The target is a rubredoxin-like domain-containing protein from Weeksellaceae.

Target sequence: MIEYNCRVCGFNIFPDEFWEDESPTYLICPCCGCESGNDDYKIDSIKQYRDIWISKGAKWFNPKEIPEDWHLEEQLEKIPTKFR

Starting nanobody, numbered sequentially along its chain: EVQLLESGGGLVQPGGSLRLSCAASGRTYRVRAMGWFRQAPGKGREFVATIRVKGGTTYYGDSVKGRFTISRDNSKNTAYLQMNSLRAEDTAVYYCAAGNVNPDDNYNPEKYEYWGQGTQVTVSS

Co-folded model of the target and the binder:
């Protein structure tokens, strides 16, 4: 199963991948800064990273990558259910 | 696909300073490390310095420790190499490199996928 959406914040990097089955790509989410395989392996770590990121204002790791008309609430809906 | 654009080289006297820049563009989320390697005429590529994109940890080659400083501005996807106390043996073409590099491989040029065009640095009296 290929994961295009960040487990932490839901940002989609298609056609690149954060995970392929059990294998991380180690890509860094341009939105929340989560590194696939290091920050998002366990559900507790995912939730902790997300809580911290949101508490700091949900700022983009790579501000140049912010899409037009970006809204935090809409992106969080893209988080796969099992990682909420 | 990531492109690296380098600047900042030139001619300087021994003891002088230069600052190199390397701006990354394209799919920069593929980049976990940015750094420099250098190549003098007739020699292989020598590791100079690397900075980790996340966390900002820095690594230096033995010949430049204490004289060179690598830094990075995340908002610009740009790395900088401040070179102080330059010596004649620092004369080389300096290549910016970047990629999805594991921490254990920071020193290994074969692990970097993306390379700049090279910037000549000449230290001469």
């Amino acid at each position: 199963m290929i994961e295009y959406n960040c487990r932490v914040c839901g940002f989609n990097i298609f056609p690149d991948e954060f995970w392929e089955d059990e294998s991380p790509t180690y890509l860094i989410c341009p939105c929340c800064g989560c590194e696939s395989g290091n920050d998002d392996y366990k559900i507790d770590s995912i939730k902790q990273y997300r809580d911290i990121w949101i508490s700091k204002g949900a700022k983009w790791f790579n501000p140049k990558e912010i899409p037009e008309d970006w809204h935090l609430e809409e992106q969080l809906e893209k988080i796969p259910t099992k990682f909420r | 696909e990531v492109q690296l654009l380098e600047s900042g080289g030139g001619l300087v006297q021994p003891g002088g300073s230069l600052r190199l820049s390397c701006a990354a563009s394209g799919r920069t989320y593929r980049v976990r490390a940015m750094g420099w390697f250098r190549q003098a005429p007739g020699k292989g590529r020598e590791f100079v310095a690397t900075i980790r994109v996340k966390g900002g940890t820095t690594y230096y080659g033995d010949s430049v420790k204490g004289r060179f400083t690598i830094s990075r501005d995340n908002s610009k996807n740009t790395a900088y190499l401040q070179m102080n106390s330059l010596r004649a043996e620092d004369t080389a073409v300096y290549y910016c490199a970047a990629g999805n590099v594991n921490p254990d491989d920071n020193y290994n040029p074969e692990k970097y996928e993306y390379w700049g065009q090279g910037t000549q640095v000449t230290v001469s009296s």

All structures and binding effects described here are computed predictions, not experimental measurements.

The first variant puts glutamine in place of the binder's Gly26, which grazes target Glu65, and glutamate in place of its Asn100, which hydrogen-bonds to the backbone of target Thr25. Introduced into this binder, the pair is a large setback for predicted binding. No reliable pose emerges, and the starting design remains the incumbent. A new negative charge may sit poorly against this acidic target.

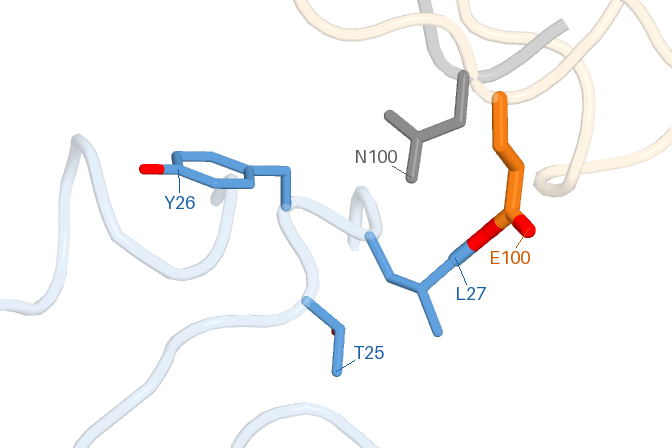
Glutamate in place of Asn100 near target Thr25, Tyr26 and Leu27, with old side chains gray, new ones orange and target residues blue. These views use one predicted model apiece and draw its polar contacts as dashes; the text follows the consensus of the predictions, so the two can differ.

Next, alanine replaces Val31, which brushes target Ile28, glycine replaces Asn100, and isoleucine replaces Val101, which has no lasting target contact. The binder ends up binding far worse in the prediction, with its placement uncertain. Glycine has no side chain to offer Thr25, which may contribute.

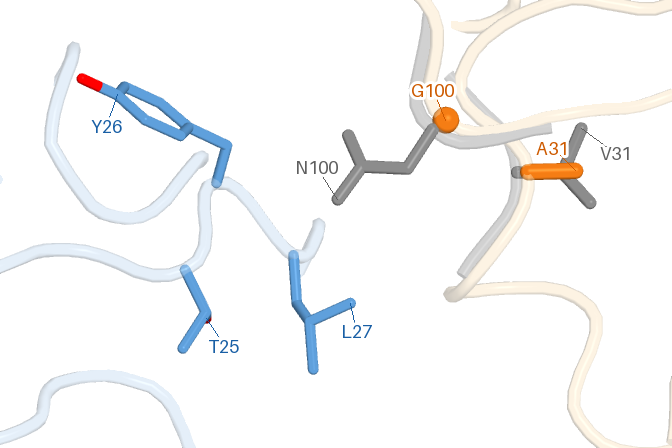
Glycine at 100 and alanine at 31, with target Thr25, Tyr26 and Leu27.

Another variant has isoleucine in place of both Val31 and Val101, and glutamate in place of Lys111, a CDR3 residue without stable target contact. The combination is favorable for predicted binding and becomes the incumbent. Ile31 still only skims target Ile28, and the other edited residues make no regular contact. The binder's Arg52 gains a salt bridge to target Glu35, so the benefit may be indirect.

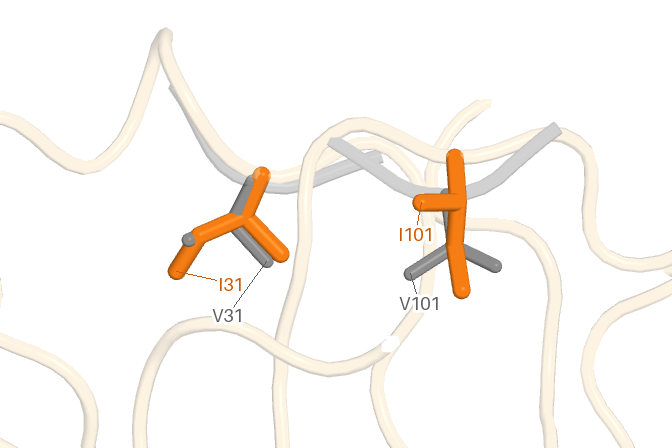
Isoleucine at binder positions 31 and 101.

Aspartate in place of Gly55, valine in place of Ile101 and serine in place of Glu110 all alter residues that do not steadily touch the target. With these edits, the binder is expected to bind less avidly, and the incumbent stays. Binder Asn77 gains a hydrogen bond to target Asn62, but binder Tyr29 loses its backbone pairing with target Ile28, perhaps through a shift in the loops.

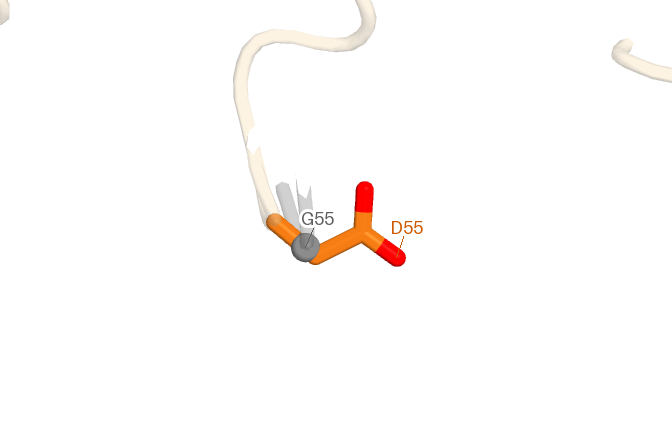
Aspartate in place of the binder's Gly55.

Valine in place of Ile31 comes with threonine in place of Arg32 and tyrosine in place of Arg52. Both arginines form salt bridges with target Glu35, and Arg32 also rests against target Tyr26. The set is a major setback for modelled binding and gives no dependable pose. Removing both positive partners of Glu35 is a plausible cause.

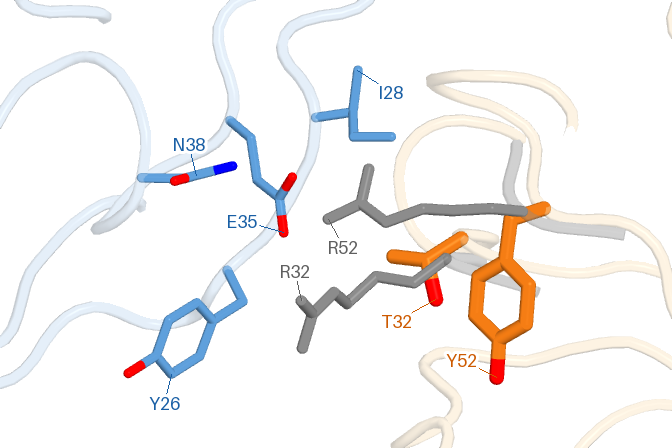
Threonine at 32 and tyrosine at 52, with target Tyr26, Ile28, Glu35 and Asn38.

Glycine then replaces Arg52, the partner of target Glu35, arginine replaces Asn100, the partner of target Thr25, and serine replaces the noncontacting Glu111. Predicted binding ends up much worse, and the complex cannot be placed with confidence. Glycine cannot reach Glu35, and arginine may be too long for the bond to Thr25.

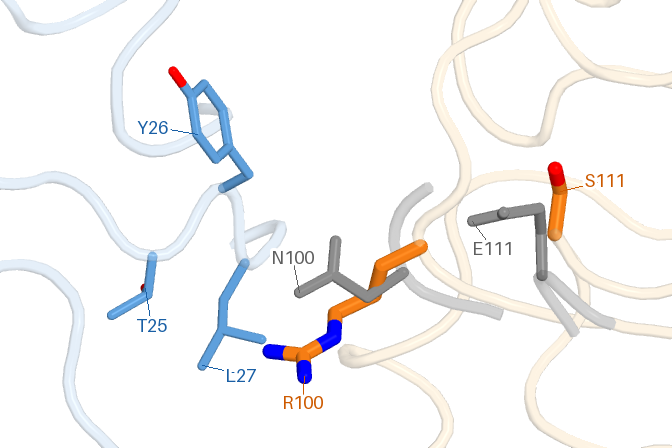
Arginine at 100 and serine at 111, with target Thr25, Tyr26 and Leu27.

Phenylalanine goes in place of Tyr29, Arg30 and Asn100 together. Tyr29 lies against target Ile13, Asp16, Leu27 and Pro30 and hydrogen-bonds to Asp16, while Arg30 touches Leu27 and forms a salt bridge with Asp16. This is strongly unfavorable for computed binding, leaving no trustworthy pose. Phenylalanine's nonpolar ring cannot supply the side-chain bonds to target Asp16 or Thr25.

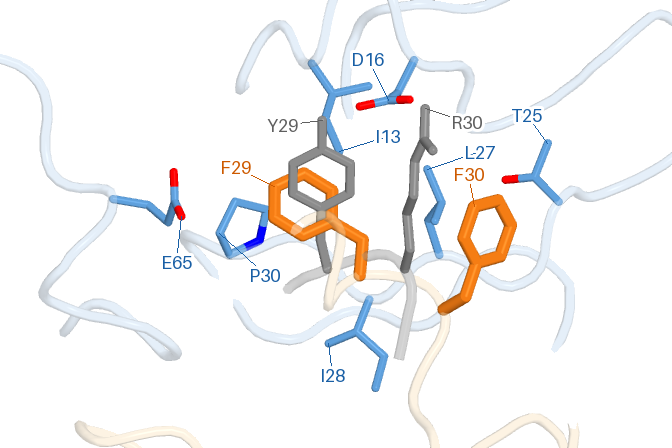
Phenylalanine at 29 and 30, with target residues including Ile13, Asp16, Leu27 and Pro30.

The next variant has methionine in place of that same CDR1 Tyr29, and leucine in place of the noncontacting Ala33. With these, the binder is predicted to bind more avidly, and the variant becomes the incumbent. Met29 gives up the hydrogen bond to target Asp16 but keeps contact with Ile13 and Pro30 and the backbone pairing with Ile28. Leu33 makes no steady contact. Binder Arg27 now bonds to the target's Ile13 backbone, Lys54 nestles against target Gly33, and Asn77 bonds to target Asn62. Flexible methionine may let the loop settle better, although leucine could help from within.

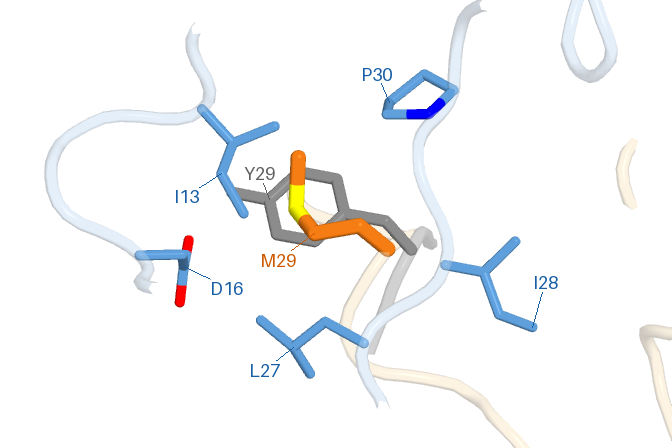
Methionine in place of Tyr29, with target Ile13, Asp16, Leu27, Ile28 and Pro30.

Serine replaces Arg30, which engages target Asp16 and Leu27, and phenylalanine replaces Ile31, at the edge of target Ile28. These edits are a large setback for predicted binding, and no convincing pose results. Serine forfeits the salt bridge, and the ring may crowd the loop.

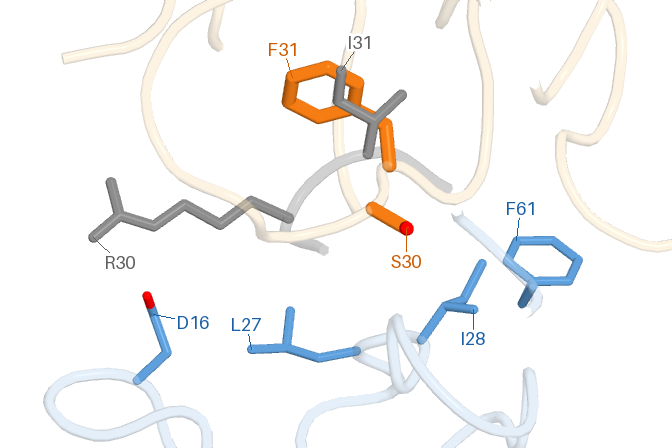
Serine at 30 and phenylalanine at 31, laid onto the incumbent's pose near target Asp16, Leu27, Ile28 and Phe61.

Tryptophan goes in place of Arg27, histidine in place of Arg32 and serine in place of Lys54. The old residues form salt bridges with target Asp16, Glu35 and Asp39 respectively, and Lys54 also hydrogen-bonds to target Tyr49 and the Gly33 backbone. The binder ends up binding far worse in the model, without a settled pose, probably because so much complementary charge is removed.

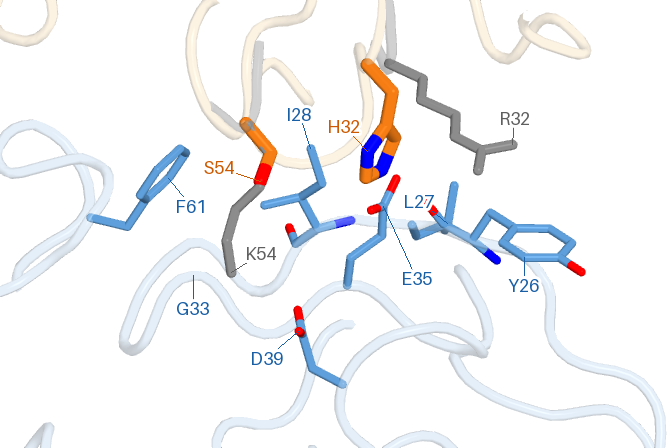
Serine at 54 and histidine at 32, laid onto the incumbent's pose near target residues including Tyr26, Gly33, Glu35 and Asp39.

Tyrosine returns in place of Met29, which touches target Ile13 and Pro30, alongside glycine in place of the noncontacting Asn102. The pair is unfavorable for predicted binding and is not kept. Tyr29 recovers its bond to target Asp16, but the contacts that Arg27, Lys54 and Asn77 gained in the incumbent disappear. Leu33 is still present, suggesting that those contacts depend on methionine.

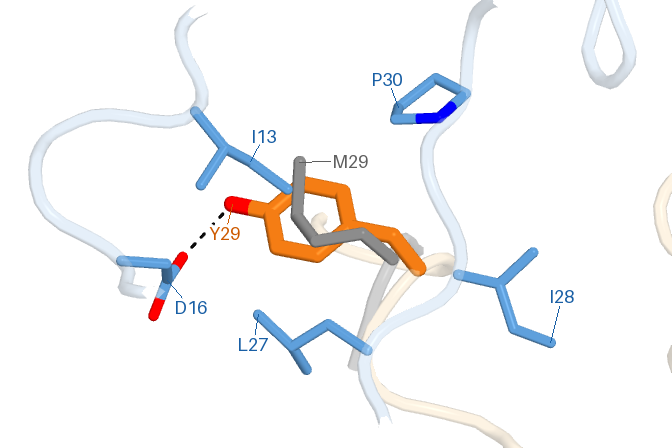
Tyrosine in place of Met29, with target Ile13, Asp16, Leu27, Ile28 and Pro30.

Methionine in place of Arg30 and tyrosine in place of Arg32 alter the partners of target Asp16 and Glu35. With both, the binder is expected to bind much less avidly, and its pose is unresolved. The replacements retain bulk but lack charge, so bulk alone seems insufficient.

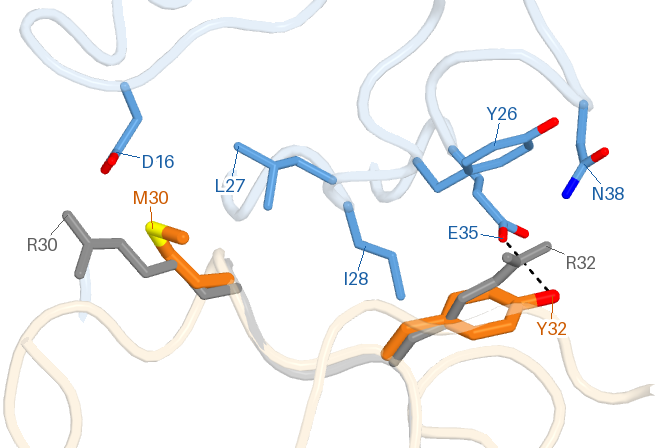
Tyrosine at 32 and methionine at 30, with target residues including Asp16, Tyr26, Leu27 and Glu35.

Lysine replaces Arg27, which bonds to target Asp16 and the Ile13 backbone. Isoleucine replaces Val53, which lies against target Ile28 and Phe61, and arginine replaces Lys54, beside target Gly33, Asp39 and Tyr49. Together they are a large setback for predicted binding. The salt bridges and the contacts at 53 survive, but Lys27 loses the bond to Ile13, and Arg54 leans on Tyr49 and Ile28 without hydrogen-bonding to Tyr49. Side-chain shape apparently matters as well as charge.

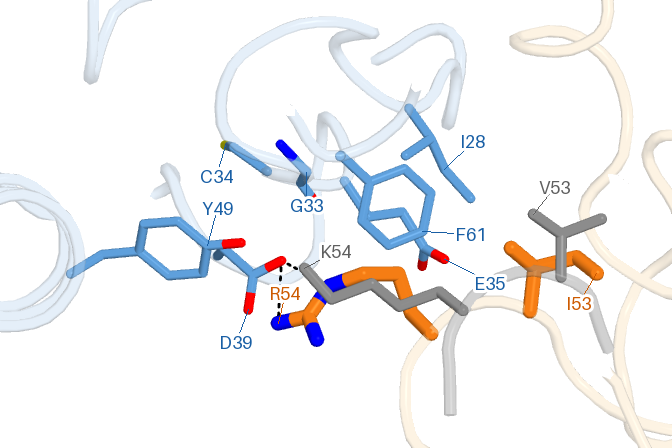
Arginine at 54 and isoleucine at 53, with target residues including Ile28, Gly33, Asp39, Tyr49 and Phe61.

A further variant has lysine in place of Arg30, isoleucine in place of Arg32 and leucine in place of Val53, changing the contacts to target Asp16, Glu35 and Phe61 respectively. Computed binding ends up far worse. Lys30 keeps the salt bridge, but Ile32 trades target Tyr26 and Glu35 for Ile28, and Leu53 scarcely reaches Phe61. Framework Asn74 and Asn77 lose their bonds to target Phe61 and Asn62. The losses at 32 and 53 seem the likelier causes.

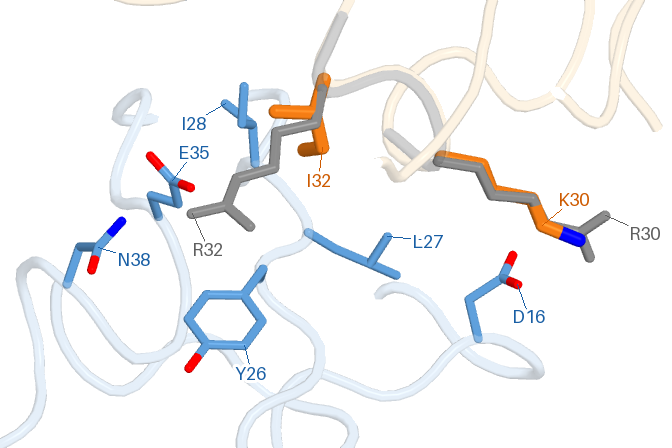
Isoleucine at 32 and lysine at 30, with target residues including Asp16, Tyr26, Ile28 and Glu35.

Valine goes in place of the peripheral Ile31 and the noncontacting Ile101, and tyrosine in place of Arg52, which forms a salt bridge with target Glu35. The combination is favorable for predicted binding and becomes the incumbent. Tyr52 both hydrogen-bonds to Glu35 and rests against it, while the valines contact little or nothing. Binder Arg27 adds a bond to the target's Phe14 backbone, Thr28 bonds to target Glu65, and Met29 reaches Asp16. Val53 leaves target Ile28, and the framework bonds to Phe61 and Asn62 lapse. Unlike the earlier Tyr52 variant, this one retains Arg32, which may provide the charge that Glu35 needs.

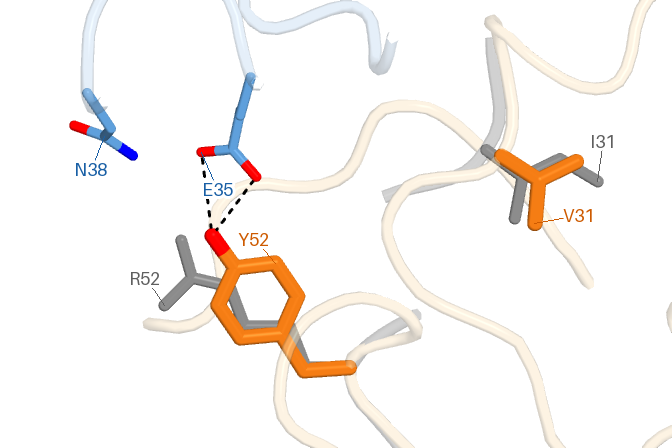
Tyrosine at 52 and valine at 31, with target Glu35 and Asn38.

Leucine then replaces Tyr52, beside target Glu35, and serine replaces Asn100, which now touches target Leu27 as well as Thr25. With these edits, the binder is predicted to bind far less avidly. Neither new residue holds a target contact, and Thr28 loses target Glu65. Leucine cannot hydrogen-bond through its side chain, and serine is probably too short.

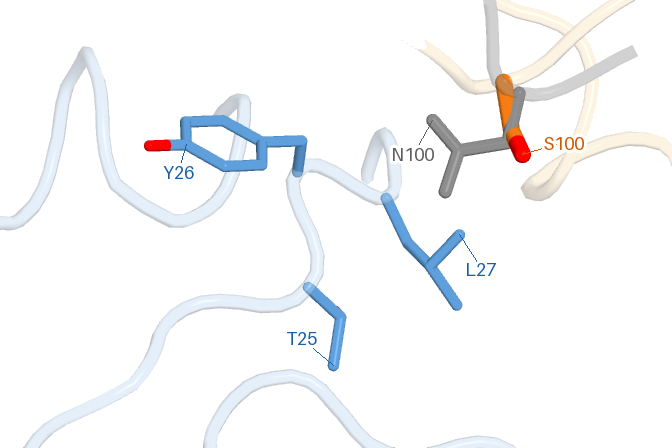
Serine in place of Asn100, with target Thr25, Tyr26 and Leu27.

Tyrosine in place of Met29, on the target's Ile13 and Pro30 patch, is paired with arginine in place of Tyr52, at target Glu35. These reversions are a setback for modelled binding. The hydrogen bond to Asp16 and salt bridge to Glu35 return, but binder Arg27 loses the target's Ile13 and Phe14 backbone, and Thr28 loses Glu65. Tyr29 again coincides with a less anchored Arg27, suggesting that its ring hinders this neighbor.

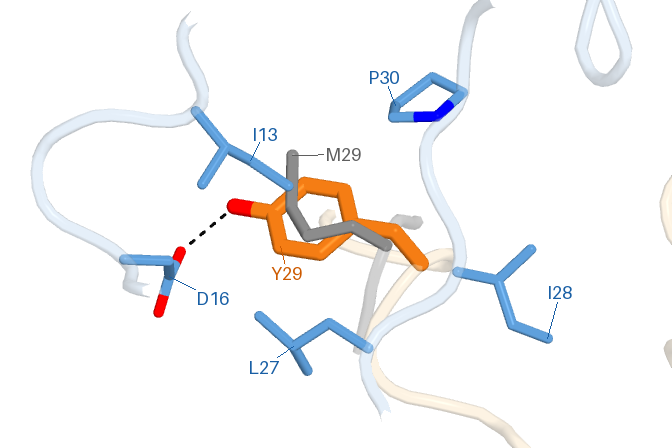
Tyrosine in place of Met29, beside target Ile13, Asp16, Leu27, Ile28 and Pro30.

Serine replaces Gly26, near target Glu65, threonine replaces Arg27, which holds target Ile13, Phe14 and Asp16, and asparagine replaces Arg32, at target Tyr26 and Glu35. The binder ends up with far worse predicted binding and no credible pose. Short, neutral side chains presumably cannot stand in for the arginines.

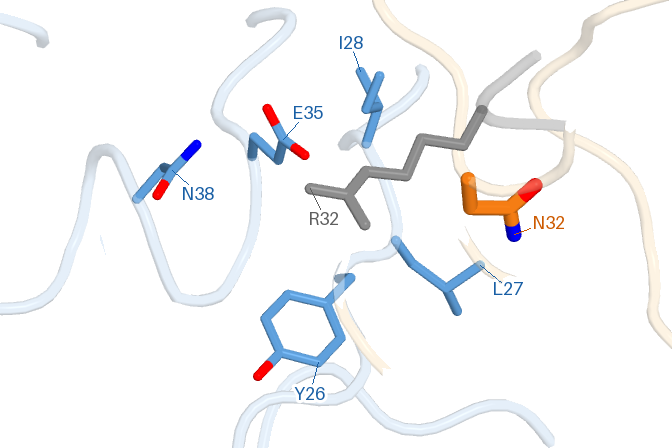
Asparagine in place of Arg32, with target Tyr26, Leu27, Ile28, Glu35 and Asn38.

The best design is the remaining incumbent, which differs from the start by Met29, Leu33, Tyr52 and Glu111. It is predicted to bind far better than the start, with a confidently modelled interface.

Final sequence: EVQLLESGGGLVQPGGSLRLSCAASGRTMRVRLMGWFRQAPGKGREFVATIYVKGGTTYYGDSVKGRFTISRDNSKNTAYLQMNSLRAEDTAVYYCAAGNVNPDDNYNPEEYEYWGQGTQVTVSS

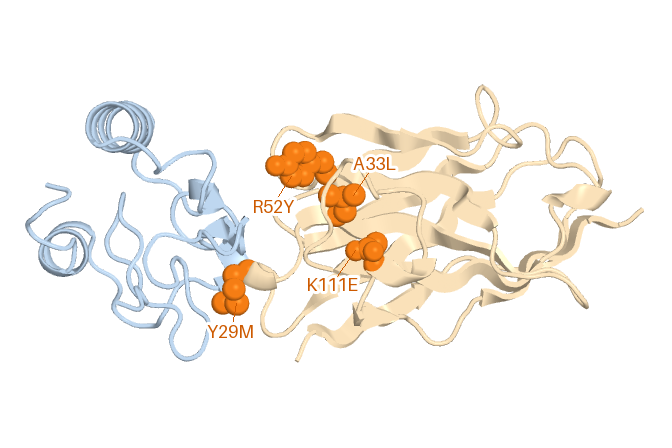
The final complex, with the target pale blue, the binder pale orange and side chains that differ from the start as orange spheres.

The predictions favor a binder that meets this target's acidic residues with well-fitted positive side chains: Arg27 and Arg30 at target Asp16, Arg32 at Glu35 and Tyr26, and Lys54 at Asp39, Tyr49 and Gly33. They favor flexible, nonpolar methionine at 29 against target Ile13, Leu27 and Pro30, with its backbone paired to Ile28. Tyrosine suits 52 when Arg32 is present, and asparagine suits 100, against the target's Thr25 backbone. Binder Thr28, Asn74 and Asn77 support the edge at target Phe61, Asn62 and Glu65.

The changes to avoid are removing those positive charges, swapping arginine and lysine at 27 and 54, enlarging Val53 and replacing Asn100. Every variant doing so fares far worse in the predictions, although each carries several edits, so individual contributions remain inferences.